Shaping a nanobody against a plant SUI1 homolog

The target is a flowering plant homolog of the protein translation factor SUI1. The site on it spans parts of two helices and the loops beside them, where hydrophobic and charged residues lie close together.

Target sequence: MSDLDIQIPTAFDPFSEANAGDSGAAAGSKDYVHVRIQQRNGRKSLTTVQGLKKEFSYNKILKDLKKEFCCNGTVVQDPELGQVIQLQGDQRKNVSNFLVQAGIVKKEHIKIHGF

Starting nanobody: DVQLVESGGGLVQAGGSLRVSCAASGRTPIYNAMGWFRQAPGKEREFVAAIYLYADKIYYADSVKGRFTISRDSAKNTVYLQMNSLKPEDTAVYYCAAVQGLYRGGELREEDVNYWGQGTQVTVSS

Here is the predicted structure of the unmutated complex.
Amino acid sequence: MSDLDIQIPTAFDPFSEANAGDSGAAAGSKDYVHVRIQQRNGRKSLTTVQGLKKEFSYNKILKDLKKEFCCNGTVVQDPELGQVIQLQGDQRKNVSNFLVQAGIVKKEHIKIHGF
Amino acid sequence: DVQLVESGGGLVQAGGSLRVSCAASGRTPIYNAMGWFRQAPGKEREFVAAIYLYADKIYYADSVKGRFTISRDSAKNTVYLQMNSLKPEDTAVYYCAAVQGLYRGGELREEDVNYWGQGTQVTVSS
């Protein structure tokens, strides 16, 4: 079957209030880096970064993010989204600025959620 | 202010080895790539080697492939150029370069370099 995009090619976002389904494979969704905040009861919030291109090393990016912002973080493997960077605290502005300055993504291709 | 500071230059005999390093001082911006250029007397400055910090890619000029190795120590924010099997034609001032802006890959171009070091002299005698 030539319609492999219907096999849920990562249009689904488990942290989002929105569910794009099979149409979420649109070029706009694939081209964006999504920066989100997750607030948790009794724990510090987490900042998540999703959608970085595969040509970049997530572990090297994470290492420098942790150094620059003095925060904890990890790379997690999500079954639908692939690799996702998690940072302790609300680092949305900090990580977005870092990604642009490091030439990893253009500013207009970052979506910051929860502002 | 950012300053790139090279060290490790000097005089070495042909066939020998030398390691130059480049460290950023002051308030350090975020780079996507760092690398080395060199300029021999009477010649234009030419690309030597580059390391892309987040794309995990390394590029060398053909004239140094197999002899020079670039590496990065991210904890010290320092880039190294290990130069082995040195030849008299490697004699030059070696300049550290840092690039911001969107990842392109390939050899660094002088026009894209945002920060330069002041250079370190490498002299290879016969």

Every structure and every change in binding described here comes from computation, not from measurement. Residues are numbered sequentially along each chain, not by an antibody scheme.

The starting binder touches the target with all three binding loops, CDR1, CDR2 and CDR3, and with two framework residues. Each variant is made from the running best and compared with it, and its swaps carry forward only if it ranks better.

What does Asn32→Phe do in CDR1? Predicted affinity is far lower. Asn32 rests against target Ala102, whereas the phenylalanine meets target Gly103, and binder Leu102 shifts from target Val105 to Gly103. The large ring may be displacing the neighboring loop.

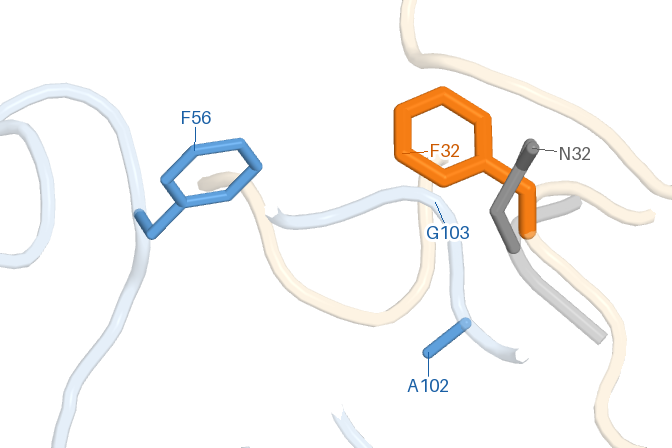
Asn32→Phe is shown with the old side chain in gray, the new one in orange, and target Phe56, Ala102 and Gly103 in blue. Each close-up shows one of several predicted models, with close polar atoms joined by dashes; the text goes by what most predictions agree on, which may be fewer bonds.

How does Leu102→Ile + Tyr103→Val fare in CDR3? It ranks about the same. Isoleucine keeps the leucine's contacts with target Val105 and Lys106 and adds Gly103, which binder Asn32 also reaches. Valine gives up the tyrosine's packing against target Glu55 and Phe56 and its backbone hydrogen bond to Gly103. Either the gains offset the losses or those tyrosine contacts are worth little.

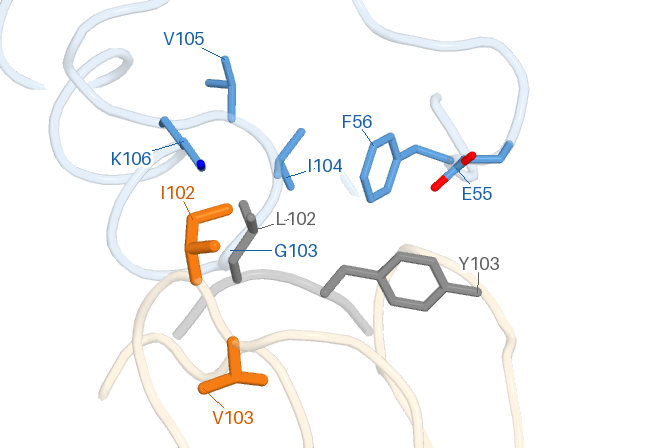
Leu102→Ile + Tyr103→Val appears with target Glu55, Phe56 and Gly103 through Lys106.

What about Gly101→Leu + Leu102→Asn in the same loop? This variant is predicted to bind far more weakly. Gly101 only grazes target Gln101, Ala102 and Gly103, while Leu102 lies against target Val105 and Lys106. The variant cannot be placed reliably, so added bulk and lost hydrophobic contact are both possible causes.

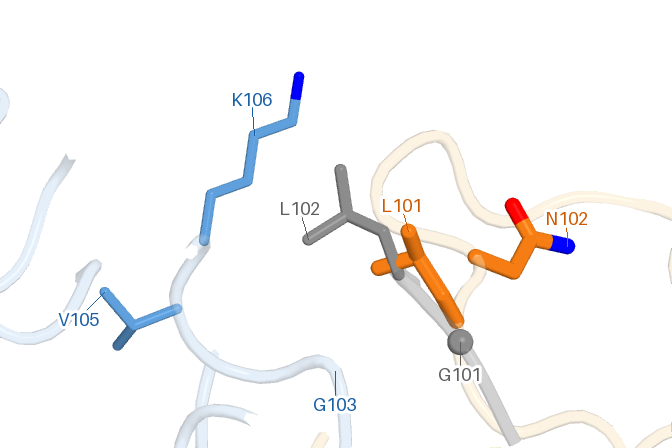
Gly101→Leu + Leu102→Asn is drawn with target Gly103, Val105 and Lys106.

And Leu102→Tyr alone? Predicted affinity is higher, making this the running best. The tyrosine keeps target Lys106 but lets go of Val105, and an aromatic ring plausibly suits the lysine's long hydrocarbon stem. Binder Gln100 gains packing and a hydrogen bond with target Gln101, and binder Asn32 reaches target Gly103. Binder Tyr103 loses target Phe56 and its backbone bond to Gly103, so the benefit may come from the whole loop settling differently.

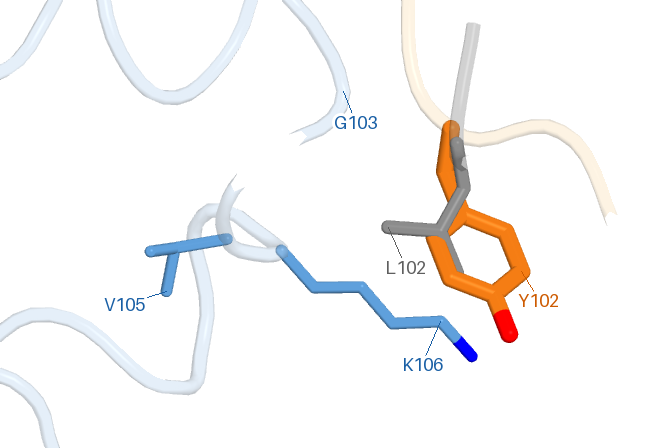
Leu102→Tyr appears beside target Gly103, Val105 and Lys106.

Does Lys57→Arg in CDR2 make a difference? The ranking hardly moves. The lysine has no lasting contact with the target here, and the arginine, also positive, only brushes target Glu55.

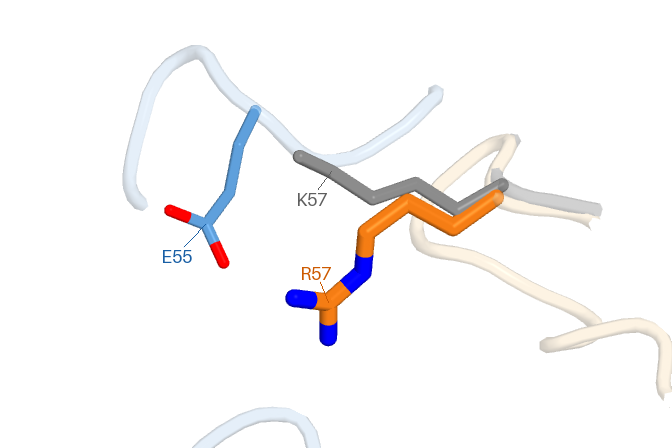
Lys57→Arg is shown with target Glu55.

What happens with Gly101→Gln in CDR3? It ranks far worse. In the running best, the glycine's backbone forms a hydrogen bond with the backbone of target Gln101. The new glutamine lacks that bond and merely skims target Val100 through Gly103. Binder Gln100 loses its hydrogen bond too, and framework Arg72 and Ser74 lose their links to target Asp64 and Lys67, although binder Tyr103 gains packing against target Glu55 and Phe56. A side chain here probably keeps the two backbones apart.

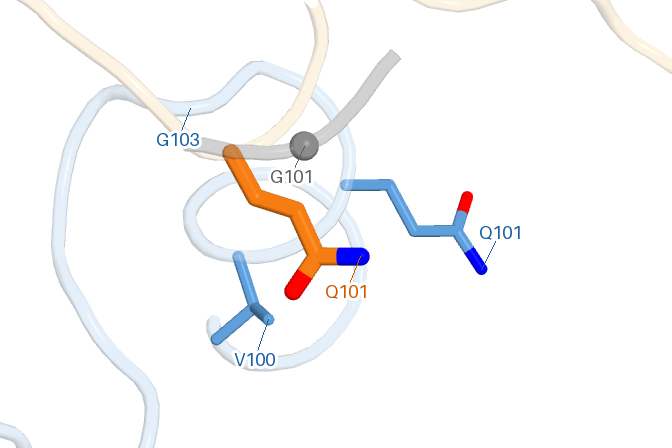
The binder's Gly101→Gln is drawn with target Val100, Gln101 and Gly103.

How about Tyr31→Leu + Ala55→Gly, in CDR1 and CDR2? Predicted affinity is much lower, and no dependable complex emerges. Tyr31 has only faint contact with target Gln101 and Ala102, while Ala55 sits against target Phe56. Glycine removes a methyl group and loosens the backbone, but the tyrosine might also support its own loop, so neither swap can be singled out.

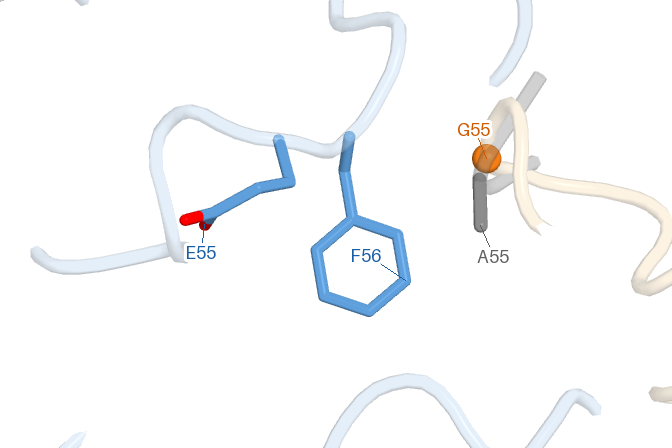
Ala55→Gly appears with target Glu55 and Phe56.

What comes of Leu53→Ile + Ala55→Thr, both in CDR2? The pair is predicted to bind more tightly and joins Tyr102 in the running best. Where Leu53 hardly reaches target Lys60, Ile53 makes a backbone hydrogen bond to it. Thr55 keeps target Phe56 and adds Glu55, and binder Ile30 picks up target Glu68. In exchange, binder Asp56 loses its packing against target Lys60, and the framework links to target Asp64 and Lys67 disappear. Both new side chains branch close to the backbone and may steady the loop, though their separate contributions are unknown.

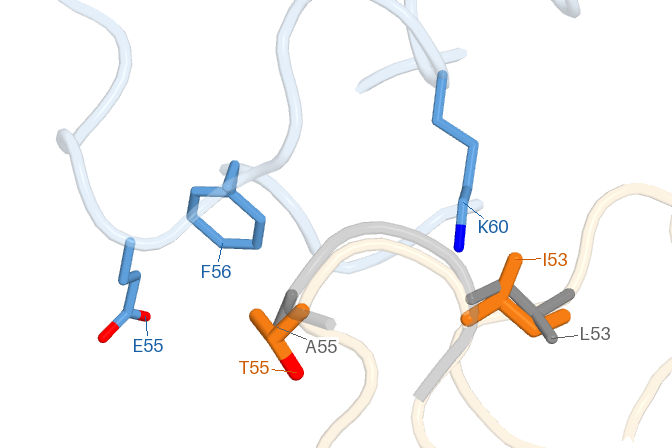
Leu53→Ile + Ala55→Thr is shown with target Glu55, Phe56 and Lys60.

How does Lys57→Arg fare in this altered loop? Predicted affinity is essentially unchanged. Lys57 now forms a salt bridge with target Glu55, and arginine does likewise, so either positive group seems to serve.

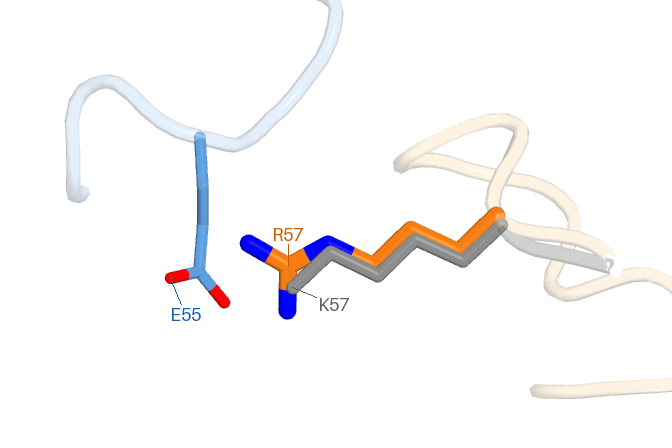
Lys57→Arg is drawn beside target Glu55.

What does Gln100→Thr do in CDR3? It ranks about level with the running best. The glutamine leans on target Gln101 and the shorter threonine scarcely reaches it, which suggests that this packing adds little.

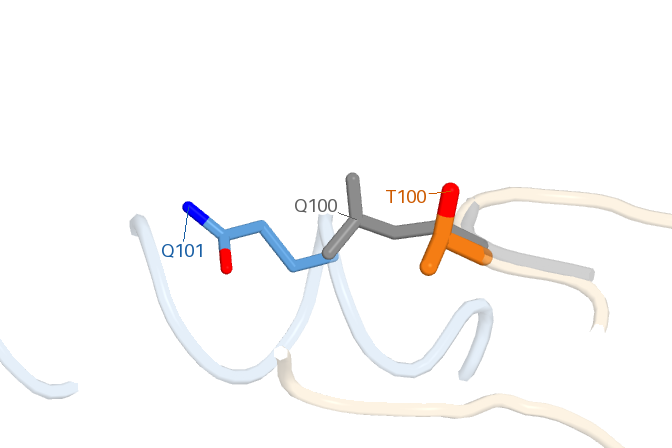
Gln100→Thr appears with target Gln101.

And Ile30→Leu + Tyr54→Met, in CDR1 and CDR2? Predicted binding is far weaker. Ile30 touches target Glu68, Phe98, Gln101 and Ala102. Tyr54 nestles among target Lys60, Ile61, Asp64, Phe98, Ala102 and Ile104, with a hydrogen bond to Asp64 and a backbone bond to Ser57. Methionine has neither the ring nor the hydroxyl that seem to suit this pocket, but with two swaps and no trustworthy structure, the cause stays uncertain.

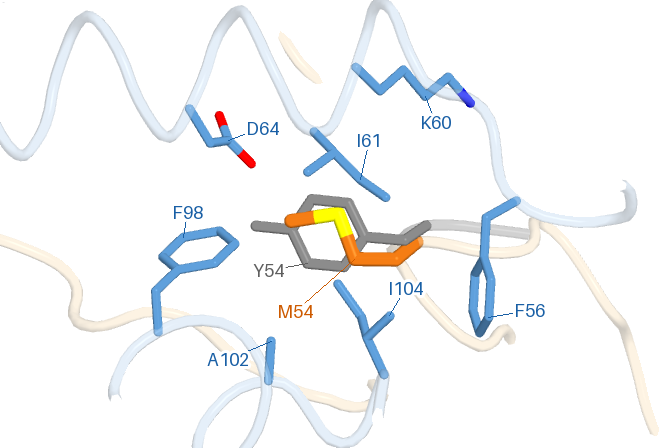
Tyr54→Met is shown among target residues including Ile61, Asp64, Phe98 and Ile104.

What follows from Lys57→Arg + Glu107→Tyr, in CDR2 and CDR3? The variant ranks much the same. Position 107 makes no steady contact with either side chain. The arginine trades the lysine's salt bridge to target Glu55 for a glancing touch, while binder Ile30 loses target Glu68 and binder Gln100 loses target Gln101. These contacts appear dispensable.

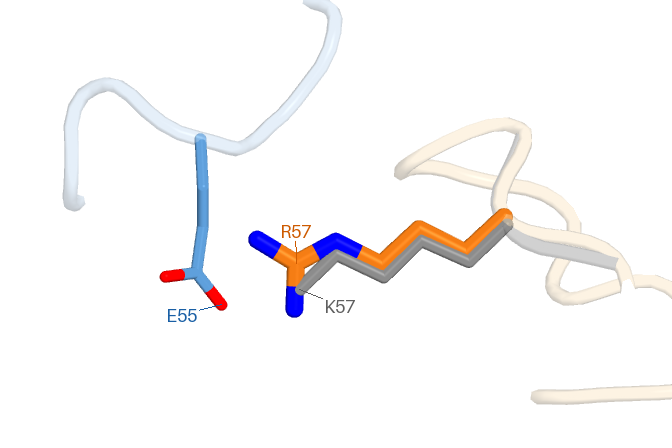
Lys57→Arg appears alongside target Glu55.

How does Tyr54→Met + Tyr102→Trp turn out? It ranks far worse and has no reliable placement on the target. The swaps replace both the pocket tyrosine, bonded to target Asp64, and the tyrosine resting on target Lys106. Both variants carrying Met54 fare poorly, which casts suspicion on it without clearing the tryptophan.

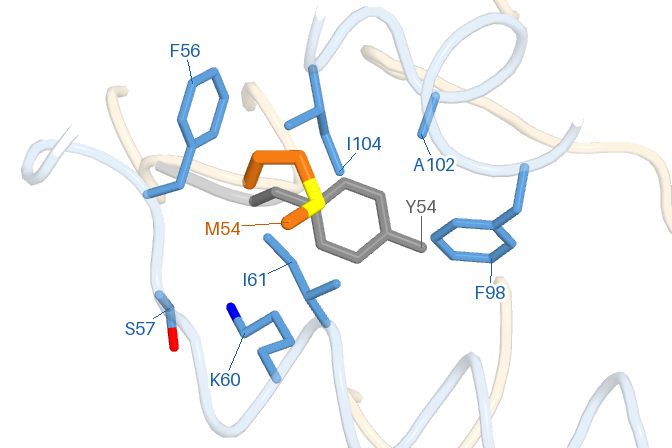
Tyr54→Met, with the variant overlaid on the earlier design's pose, is drawn with target residues including Ser57, Ile61 and Phe98.

What about Tyr103→Thr in CDR3? Predicted affinity is higher, and the swap enters the running best. By this stage the tyrosine has no persistent contact with the target, and neither does the threonine. Elsewhere, binder Gln100 loses its packing against target Gln101. The contacts do not explain the gain.

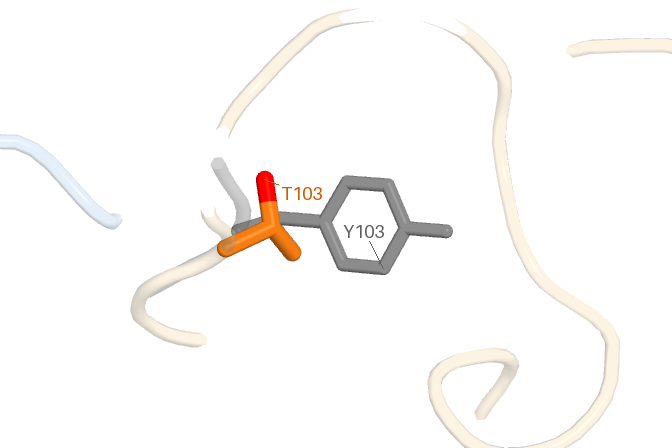
Tyr103→Thr is shown with no target residue near enough to draw.

Where does Ile30→Leu + Gly101→Ser lead? It is predicted to bind much more weakly. Leucine gives up the isoleucine's packing against target Phe98, Gln101 and Ala102, retaining only a light touch on Gln101. Serine loses the glycine's backbone bond to that same residue. Binder Ile53 also loses its bond to target Lys60, and binder Tyr54 exchanges target Ala102 for Phe56. New contacts from binder Pro29 and Asn32 evidently do not compensate, and either swap could be responsible.

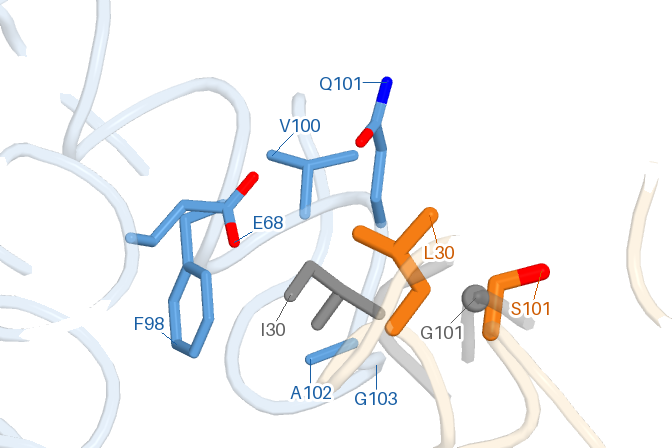
Ile30→Leu + Gly101→Ser appears with target Glu68, Phe98 and Val100 through Gly103.

What does Tyr54→Asn do by itself? Predicted affinity is far lower, with no convincing bound arrangement. This single swap isolates the tyrosine's importance. Asparagine can form hydrogen bonds, but it is probably too short and polar to fill the space among target Ile61, Phe98 and Ile104 while reaching Asp64.

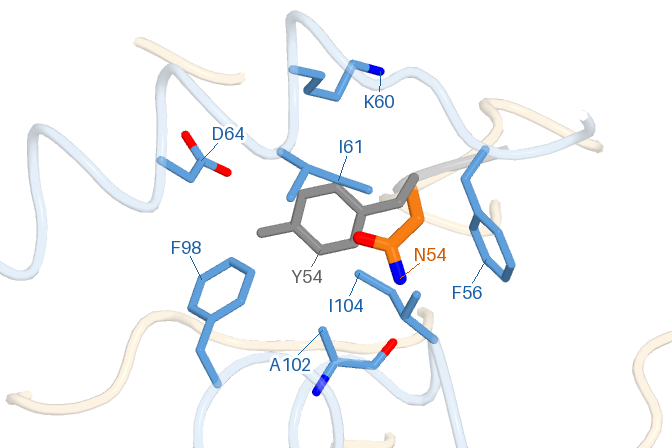
Tyr54→Asn, with the variant overlaid on the earlier design's pose, is shown with target residues including Ile61, Asp64, Phe98 and Ile104.

And Gly101→Leu on its own? It ranks far worse. The glycine's backbone bonds to target Gln101, whereas the leucine variant finds no settled position on the target. Together with the glutamine and serine variants, this suggests there is little room for a side chain here.

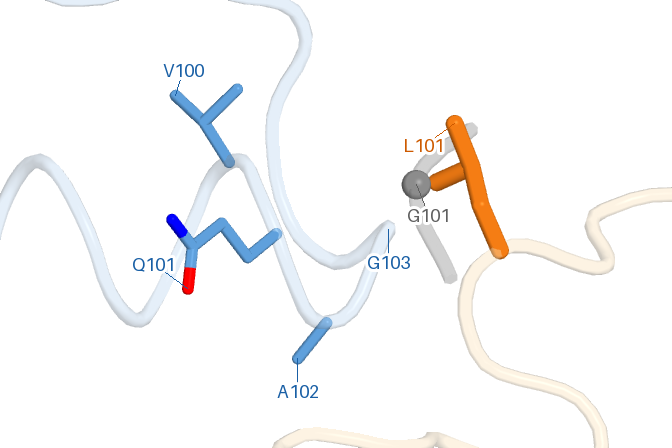
Gly101→Leu is drawn with target Val100, Gln101, Ala102 and Gly103.

The best design overall carries Leu53→Ile + Ala55→Thr + Leu102→Tyr + Tyr103→Thr. It ranks far better than the start, and its interface is predicted with confidence.

Final nanobody: DVQLVESGGGLVQAGGSLRVSCAASGRTPIYNAMGWFRQAPGKEREFVAAIYIYTDKIYYADSVKGRFTISRDSAKNTVYLQMNSLKPEDTAVYYCAAVQGYTRGGELREEDVNYWGQGTQVTVSS

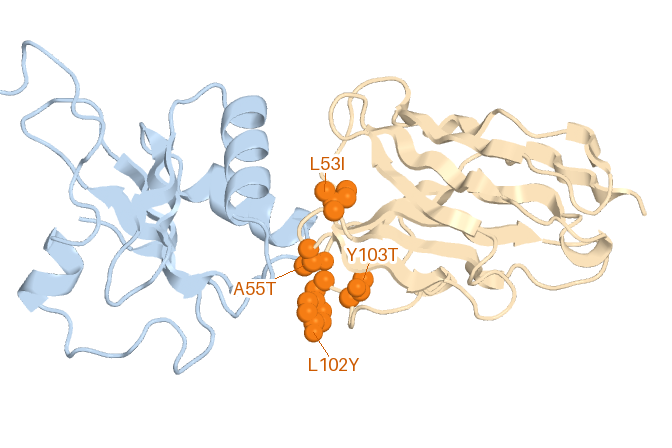
The whole final complex shows the target in pale blue and the binder in pale orange, with side chains that differ from the start as orange spheres.

For this target, the predictions favor a binder built around Tyr54 and Gly101. The tyrosine puts a ring into the largely hydrophobic pocket at target Ile61, Phe98, Ala102 and Ile104 and makes a hydrogen bond to Asp64. The glycine appears to let CDR3 come close enough for a backbone bond to target Gln101. Binder Ile30 and Asn32 cover the neighboring surface, although Ile30 is never changed alone.

Around that core, the predictions favor Ile53 and Thr55 as a pair, facing target Lys60, Glu55 and Phe56, and a tyrosine at binder position 102 against target Lys106. Threonine is preferred to tyrosine at binder position 103, for no evident reason. Binder Asp56 and Lys57 complement the charges of target Lys60 and Glu55, with arginine serving about equally at 57, and positions 100 and 107 tolerate the swaps tried. The changes to avoid are adding a side chain at binder position 101, putting a bulky ring at 32, and giving up the tyrosine at 54.